The binder covered a face of the target made of β-strands and their neighbouring loops, where aromatic side chains lay among acidic and basic ones. The target was a DUF4873 domain-containing protein from Actinomycetes, and the starting design was a 66-residue minibinder that met it with two helices. All structures and outcomes here were computed, and none was measured.

Target sequence: MTHGAPDEDGYDGPAQLLPDGDAAGVDVDVTLRGHFDPISGRYSWYGRVAASPQVAALVANGGRTVTLRTPHAEVATALTDVDPWGRPRVEGFGPTPFPVLDTVADD

Starting design, the initial reference: SIINIMKKITKELIFLTKKRIKELHAEVRYYRAKGDIERMEKAAAGSEDLDEVLFILKGILNALNQ

Backbone model:
């Protein structure tokens, strides 16, 4: 990690994936990035979930909709577009699973 | 309307970007199996760049649907 903060919001670290109604989450590592869209007035975000046997099982068993829980927030998302290393894509619009800086907020 | 034209173009770009990502993923698998790490890593980097492009395009489409 560089010694300066990037201009974009994001999160890289531990998280949990909570499939439908499951009280026990699957521990995962995620790499997320975000962007405020001034046209819509909403944040959008995307990222990848690190591969693991537990993640592969979620994808195989219809993990289309999951809750992504980070230390900062919980958001609904889906596990899609698995890459050649077994890392599914996650994405969303509106609520972000990480804190956002108030650099784009207006009165 | 011009908004409908912009939506159609954006949807076409999303489709093409997803297609290219799938092609690059196939290249990653091919070169990995061959042991050609240089070409595998180049294809992988290309697919990661297109993941970002796809994210931008989906944001544009979402904004057009407002």
């Amino acid at each position: 990690m560089t010694h300066g903060a990037p201009d974009e919001d994001g999160y890289d670290g531990p998280a949990q994936l909570l499939p439908d109604g499951d009280a026990a989450g699957v521990d995962v590592d995620v790499t997320l990035r975000g962007h405020f869209d001034p046209i819509s007035g909403r944040y959008s975000w995307y990222g990848r979930v690190a591969a693991s046997p537990q993640v592969a099982a979620l994808v195989a068993n219809g993990g289309r909709t999951v809750t992504l829980r980070t230390p900062h927030a919980e958001v609904a998302t889906a596990l899609t577009d698995v890459d050649p290393w077994g890392r599914p894509r996650v994405e969303g619009f509106g609520p972000t699973p990480f804190p956002v800086l108030d650099t784009v907020a207006d009165d | 309307s011009i908004i409908n034209i912009m939506k159609k173009i954006t949807k076409e770009l999303i489709f093409l970007t997803k297609k290219r990502i799938k092609e690059l993923h196939a290249e990653v698998r091919y070169y990995r199996a061959k042991g050609d790490i240089e070409r595998m890593e180049k294809a992988a980097a290309g697919s990661e760049d297109l993941d970002e492009v796809l994210f931008i395009l989906k944001g544009i489409l979402n904004a057009l649907n407002q």

When Gln66 to Thr was modeled in the binder, the complex was about as stable as before. The terminal glutamine had no lasting partner and threonine only grazed target Arg42, so the mutation was not kept.

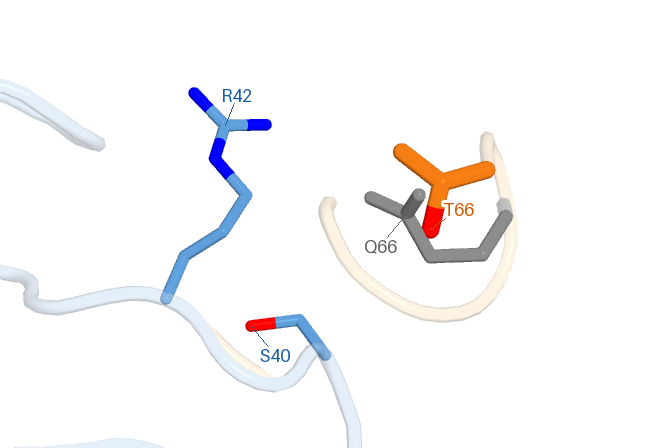
Gln66 to Thr beside target Ser40 and Arg42, with the old side chain gray, the new one orange and target residues blue. Here and below, any dashes link polar atoms that lie close in one sampled model; the text follows the consensus of the predictions, so the two can differ.

The variant with Asp51 to Tyr and Glu52 to Met was predicted to associate less readily than the reference. On helix 2, Asp51 had formed salt bridges with target Arg48 and Arg89, while Glu52 only brushed target Tyr46. The variant could not be placed reliably, but losing those charge pairs was a plausible cause.

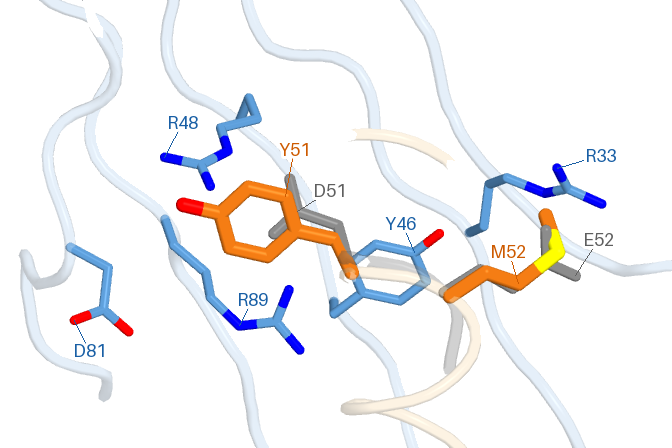
Asp51 to Tyr and Glu52 to Met, laid onto the reference pose near target Tyr46, Arg48 and Arg89.

The sequence containing Leu54 to Val and Phe55 to Asp was predicted to bind more loosely. Leu54 had hardly reached target Arg89, whereas Phe55 had rested against target His35, Ser44, Trp45 and Tyr46. A carboxylate probably suited that largely aromatic patch poorly, though the new pose was uncertain and neither mutation was tested alone.

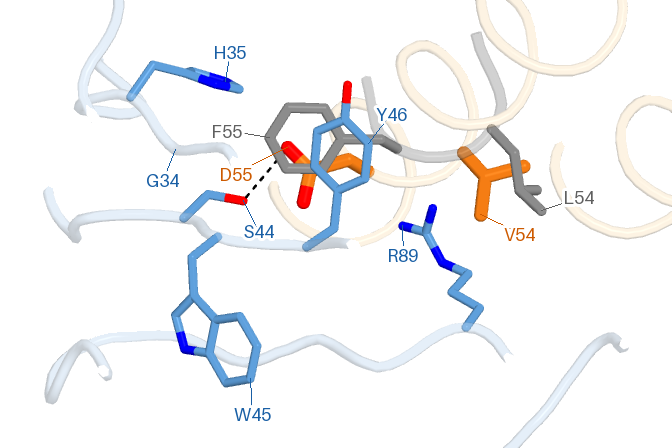
Leu54 to Val and Phe55 to Asp, with target His35, Trp45, Tyr46 and Arg89.

When Phe55 to Tyr was modeled, the complex was destabilized. No dependable pose emerged, but the only addition was a hydroxyl, suggesting that the patch lacked room or a partner for it.

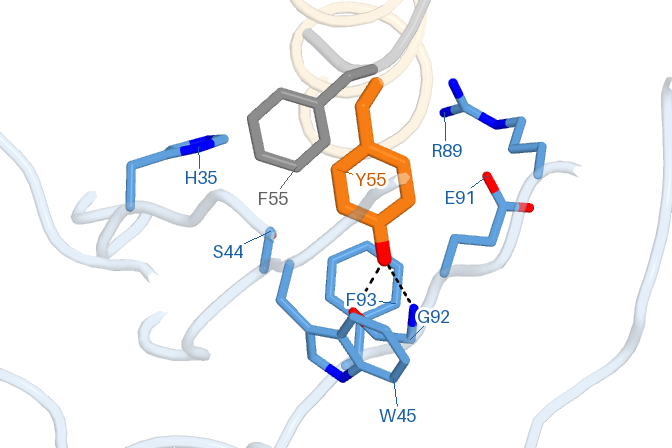
Phe55 to Tyr among target His35, Ser44, Trp45 and Glu91.

With Ala44 to Val and Asp51 to Tyr, the binder was expected to associate less readily. Ala44 had only skimmed target Trp85, and the new contacts could not be established. Removing Asp51 from its two target arginines was again a likely, though unisolated, cost.

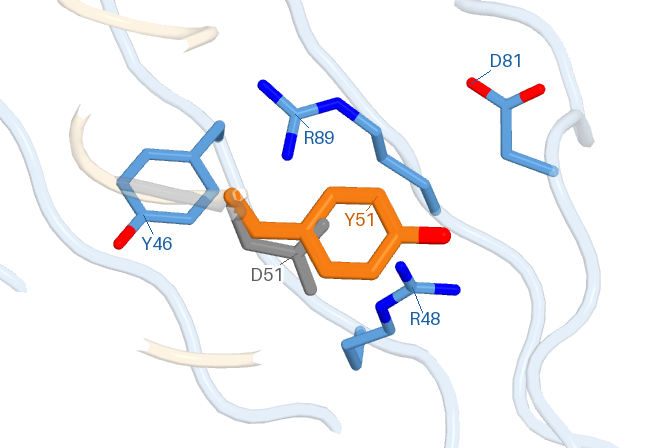
Asp51 to Tyr, laid onto the reference pose beside target Arg48 and Arg89.

The sequence containing Leu54 to Glu was predicted to bind far more tightly. Where leucine had made little contact, glutamate lay against target Arg89 and formed a salt bridge with it. On helix 1, binder Lys18 also gained a salt bridge to target Asp81. These pairings apparently outweighed placing Glu54 near the target's acidic Asp81 and Glu91, and this variant became the reference.

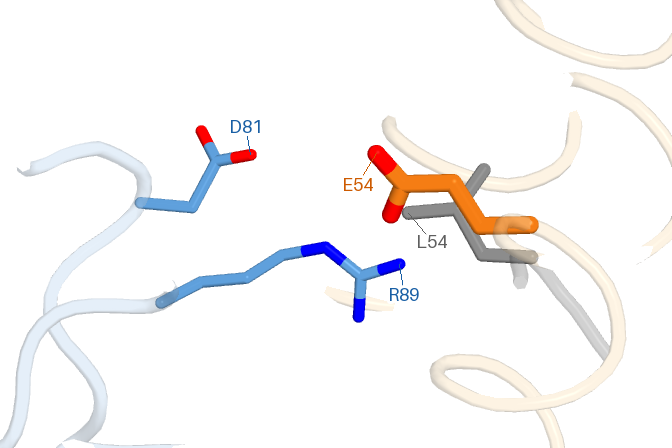
Leu54 to Glu with target Asp81 and Arg89.

When Phe55 to Tyr was modeled on this new reference, the complex was greatly destabilized. The binder's placement was again unresolved, so the added salt bridges seemed unable to offset a hydroxyl on the ring facing target Trp45 and Tyr46.

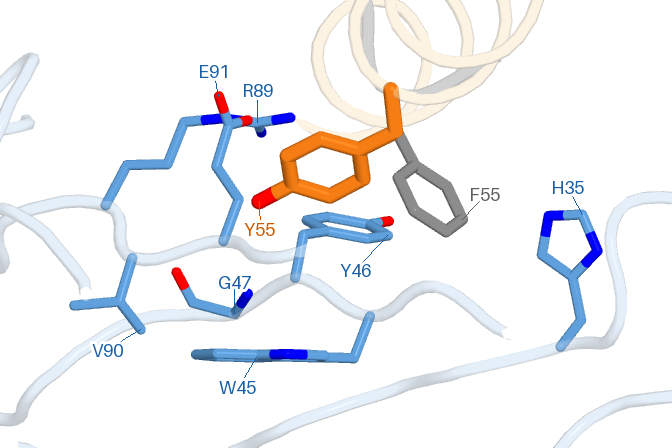
Phe55 to Tyr, laid onto the reference pose near target His35, Trp45 and Tyr46.

The variant with Arg32 to His and Glu52 to Asp was predicted to associate far less readily. In the reference, Arg32 hydrogen-bonded to the backbone of target Pro84, and Glu52 paired with target Arg33. Both replacements were shorter and may have fallen out of reach, although there was no trustworthy pose to confirm it.

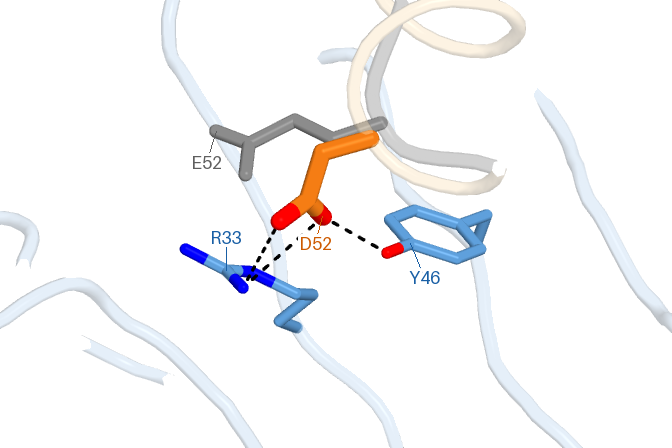
Glu52 to Asp beside target Arg33 and Tyr46.

The sequence containing Arg29 to Lys and Phe55 to His bound with about the same predicted tightness. Lysine leaned on target Pro84 as arginine had. Histidine stayed against target Ser44, Trp45 and Tyr46, losing contact with target His35 but adding a hydrogen bond to the serine. The reference was retained.

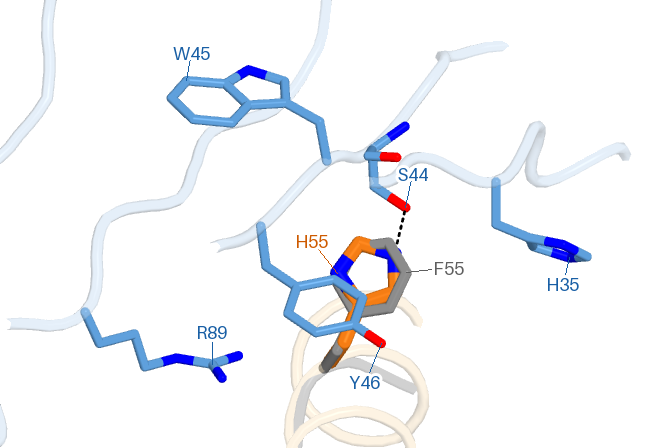
Phe55 to His with target His35, Ser44, Trp45 and Tyr46.

When Lys18 to Gly was modeled, the complex was destabilized. The salt bridge to target Asp81 disappeared, and glycine may also have weakened helix 1. Binder Glu54 no longer sat near the like charge of target Glu91, but any relief was evidently insufficient.

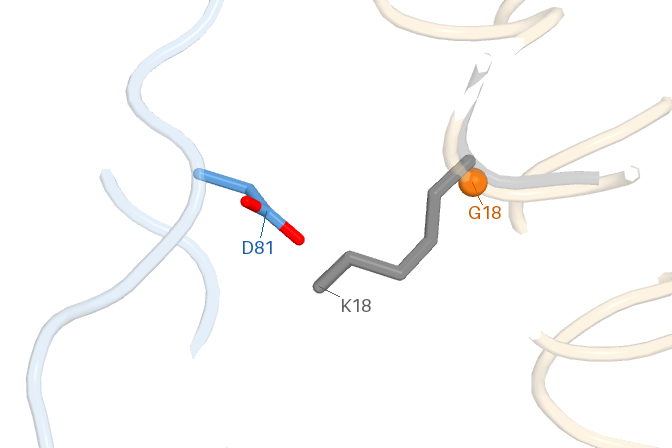
Lys18 to Gly opposite target Asp81.

With Phe55 to His and Asn62 to His, the binder was predicted to associate more readily. His55 preserved the phenylalanine's packing and hydrogen-bonded to target Ser44, while His62 settled against target Arg42 and Phe93, which asparagine had only brushed. The earlier neutral variant containing His55 hinted at a role for His62, without isolating it. Both mutations were carried into the reference.

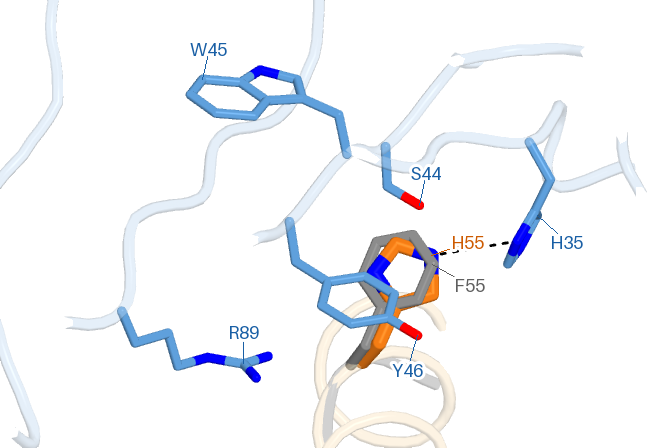
Phe55 to His amid target His35, Ser44, Trp45, Tyr46 and Arg89.

The sequence containing His55 to Ile and Gly59 to Trp was predicted to bind much more loosely. Isoleucine lacked the hydrogen bond to target Ser44 and lay against target Tyr46, Arg89 and Glu91. Tryptophan, a helical turn along, pressed on target Asp37 and Ser44, and binder Ala63 lost contact with target Ser40. Either the missing imidazole or the added bulk could have been responsible.

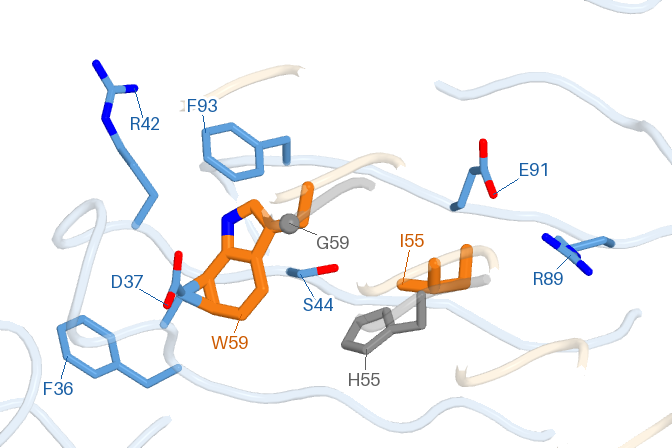
His55 to Ile and Gly59 to Trp, with target Asp37, Ser44, Arg89 and Glu91.

When Arg32 to Tyr and Glu54 to Asp were modeled, the complex was strongly destabilized. Tyrosine gave up the hydrogen bond to the backbone of target Pro84 and found no steady substitute. Aspartate still paired with target Arg89, but its acidic neighbour was now target Glu91 instead of Asp81. The two effects could not be separated.

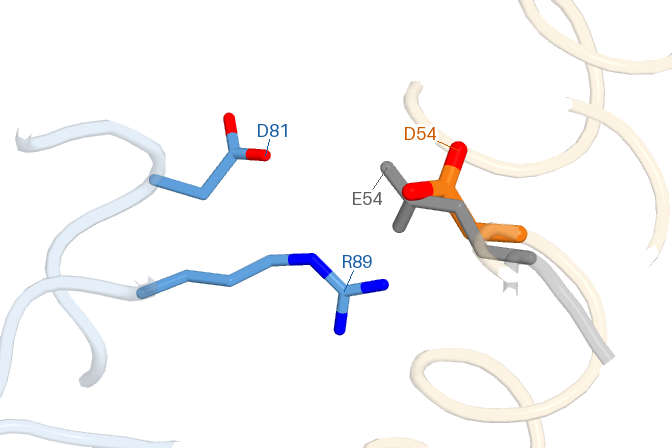
Glu54 to Asp near target Asp81 and Arg89.

The variant with His25 to Met and Ala44 to Leu was expected to associate far less readily. His25 had lain on target Asp83 and Pro84, and Ala44 on target Trp85. With the new arrangement undetermined, the loss of a flat ring and crowding by leucine both remained possible explanations.

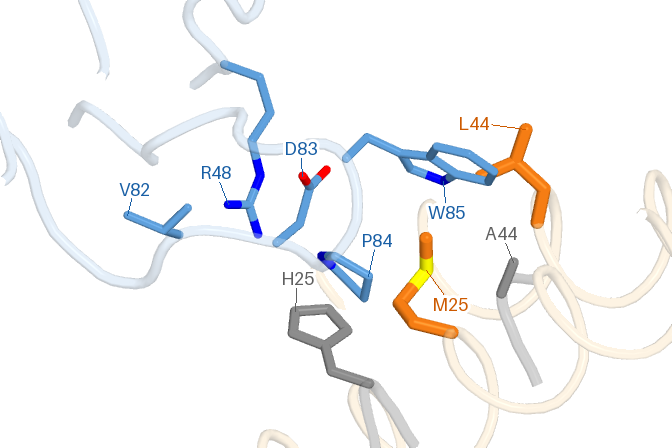
His25 to Met and Ala44 to Leu beside target Asp83, Pro84 and Trp85.

The sequence containing His55 to Trp was predicted to bind far more loosely. Tryptophan met target Arg33 and Tyr46, abandoning the histidine's other partners. The binder shifted and its Lys58 came off target Phe93, suggesting that the double ring was too large for the site.

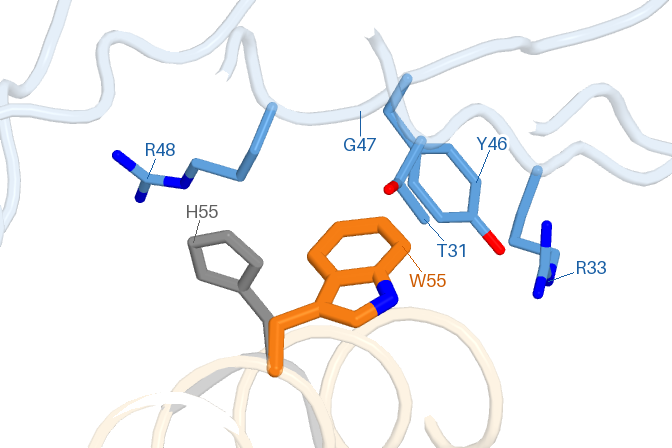
His55 to Trp near target Arg33 and Tyr46, with the old binder laid onto the new pose.

When His25 to Trp and Ala63 to Val were modeled, the complex was stabilized. Tryptophan kept the contacts with target Asp83 and Pro84 and extended along the strand to Asp81 and Val82. Valine left target Ser40 and scarcely met Asp37, while binder Glu48 gained a salt bridge to target Arg87. The broader ring plausibly helped, but was not tested alone. Both mutations joined the reference.

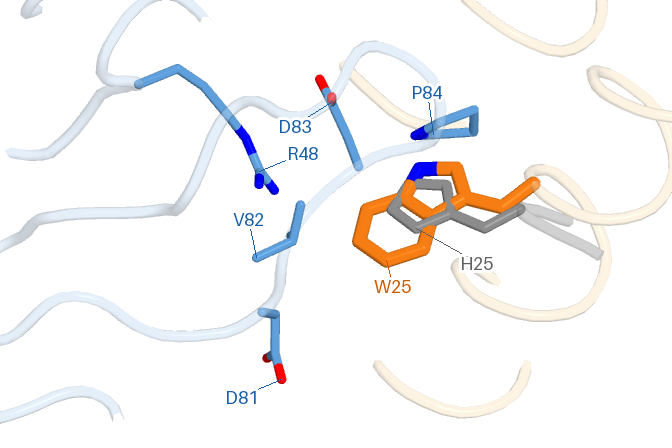
His25 to Trp along target Asp81, Val82, Asp83 and Pro84.

With Trp25 to Met and Asp51 to Glu, the binder was predicted to associate much less readily. No reliable pose was obtained. Methionine removed the ring covering target Asp81 through Pro84, and glutamate, despite keeping the charge, may have been too long to fit target Arg48 and Arg89.

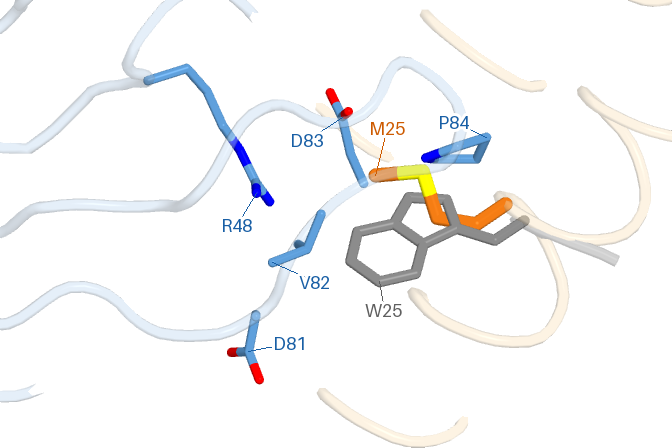
Trp25 to Met with target Arg48 and Asp81 through Pro84.

The sequence containing Val28 to Trp and His55 to Gln was predicted to bind far more loosely. Trp28 still touched target Pro84 and Trp85. Gln55 hydrogen-bonded to target Ser44, Arg89 and the Trp45 backbone, but of the histidine's packing partners it kept only Tyr46. The binder moved, bringing its Asp51 against that tyrosine, parting its Trp25 from target Asp81 and breaking its Arg32 bond to target Pro84. Extra bulk or the lost ring might have caused this.

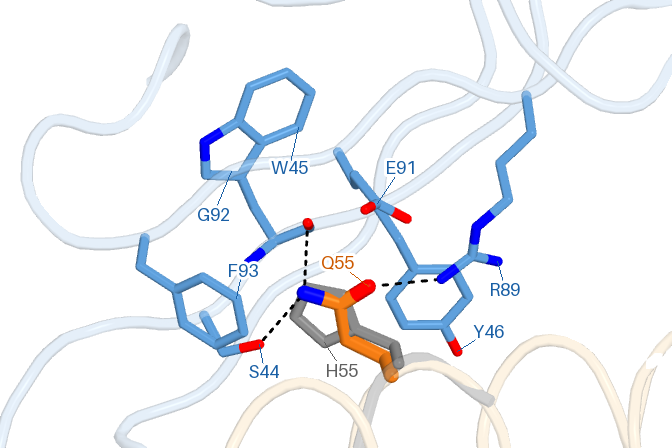
His55 to Gln among target Ser44, Trp45, Tyr46 and Arg89.

When Gly59 to Asn was modeled, the complex was destabilized. Asparagine hydrogen-bonded to target Asp37 and rested on target Phe93, which glycine had only grazed. However, binder Glu48 lost its salt bridge to target Arg87, and binder His55 its hydrogen bond to target Glu91. A side chain here seemed to gain local contacts at the expense of others along helix 2.

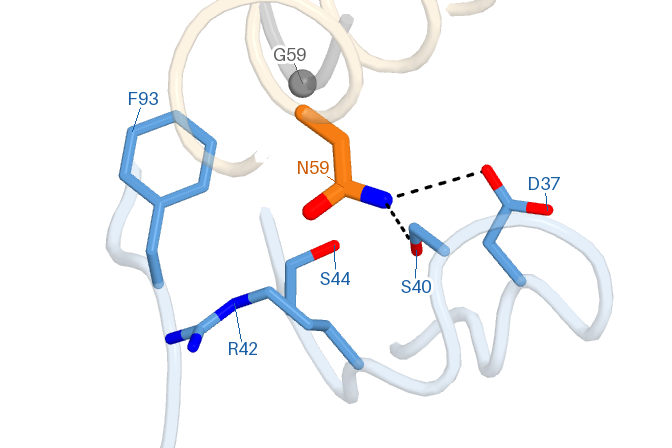
Gly59 to Asn beside target Asp37 and Phe93.

The best design overall carried His25 to Trp, Leu54 to Glu, Phe55 to His, Asn62 to His and Ala63 to Val. It was predicted to bind far better than the starting design, and its interface was modeled with confidence.

Its sequence: SIINIMKKITKELIFLTKKRIKELWAEVRYYRAKGDIERMEKAAAGSEDLDEVEHILKGILHVLNQ

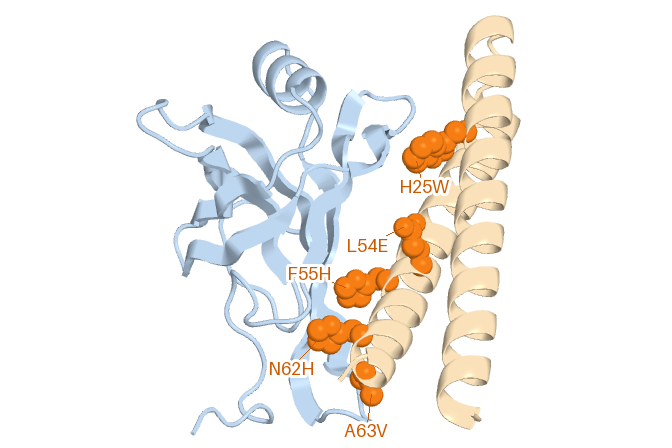
The whole final complex, with the target pale blue, the binder pale orange and side chains that differ from the start as orange spheres.

Taken together, the predictions favored acidic side chains on helix 2 facing the target's arginines. Binder Asp51 paired with target Arg48 and Arg89, binder Glu48 with target Arg87, and binder Glu54, the clearest single gain, with target Arg89. The binder's Lys18 and Lys58 answered the target's acidic Asp81 and Glu91, respectively. Position 55 did best with a compact aromatic ring, either histidine or phenylalanine, against target His35, Trp45 and Tyr46, with histidine adding hydrogen bonds. Farther along, binder His62 covered target Phe93.

Around target Pro84 and Trp85, the favored binder offered a broad ring at position 25, small nonpolar side chains at 28 and 44, and an arginine at 32 to reach the backbone, although these preferences rested on paired mutations. The predictions argued against tyrosine or tryptophan at 55, glycine at 18 and asparagine in place of Gly59. Less directly, they also disfavored replacing Asp51, shortening Glu52 or Glu54, putting a nonaromatic residue at 55, or placing tryptophan at 59.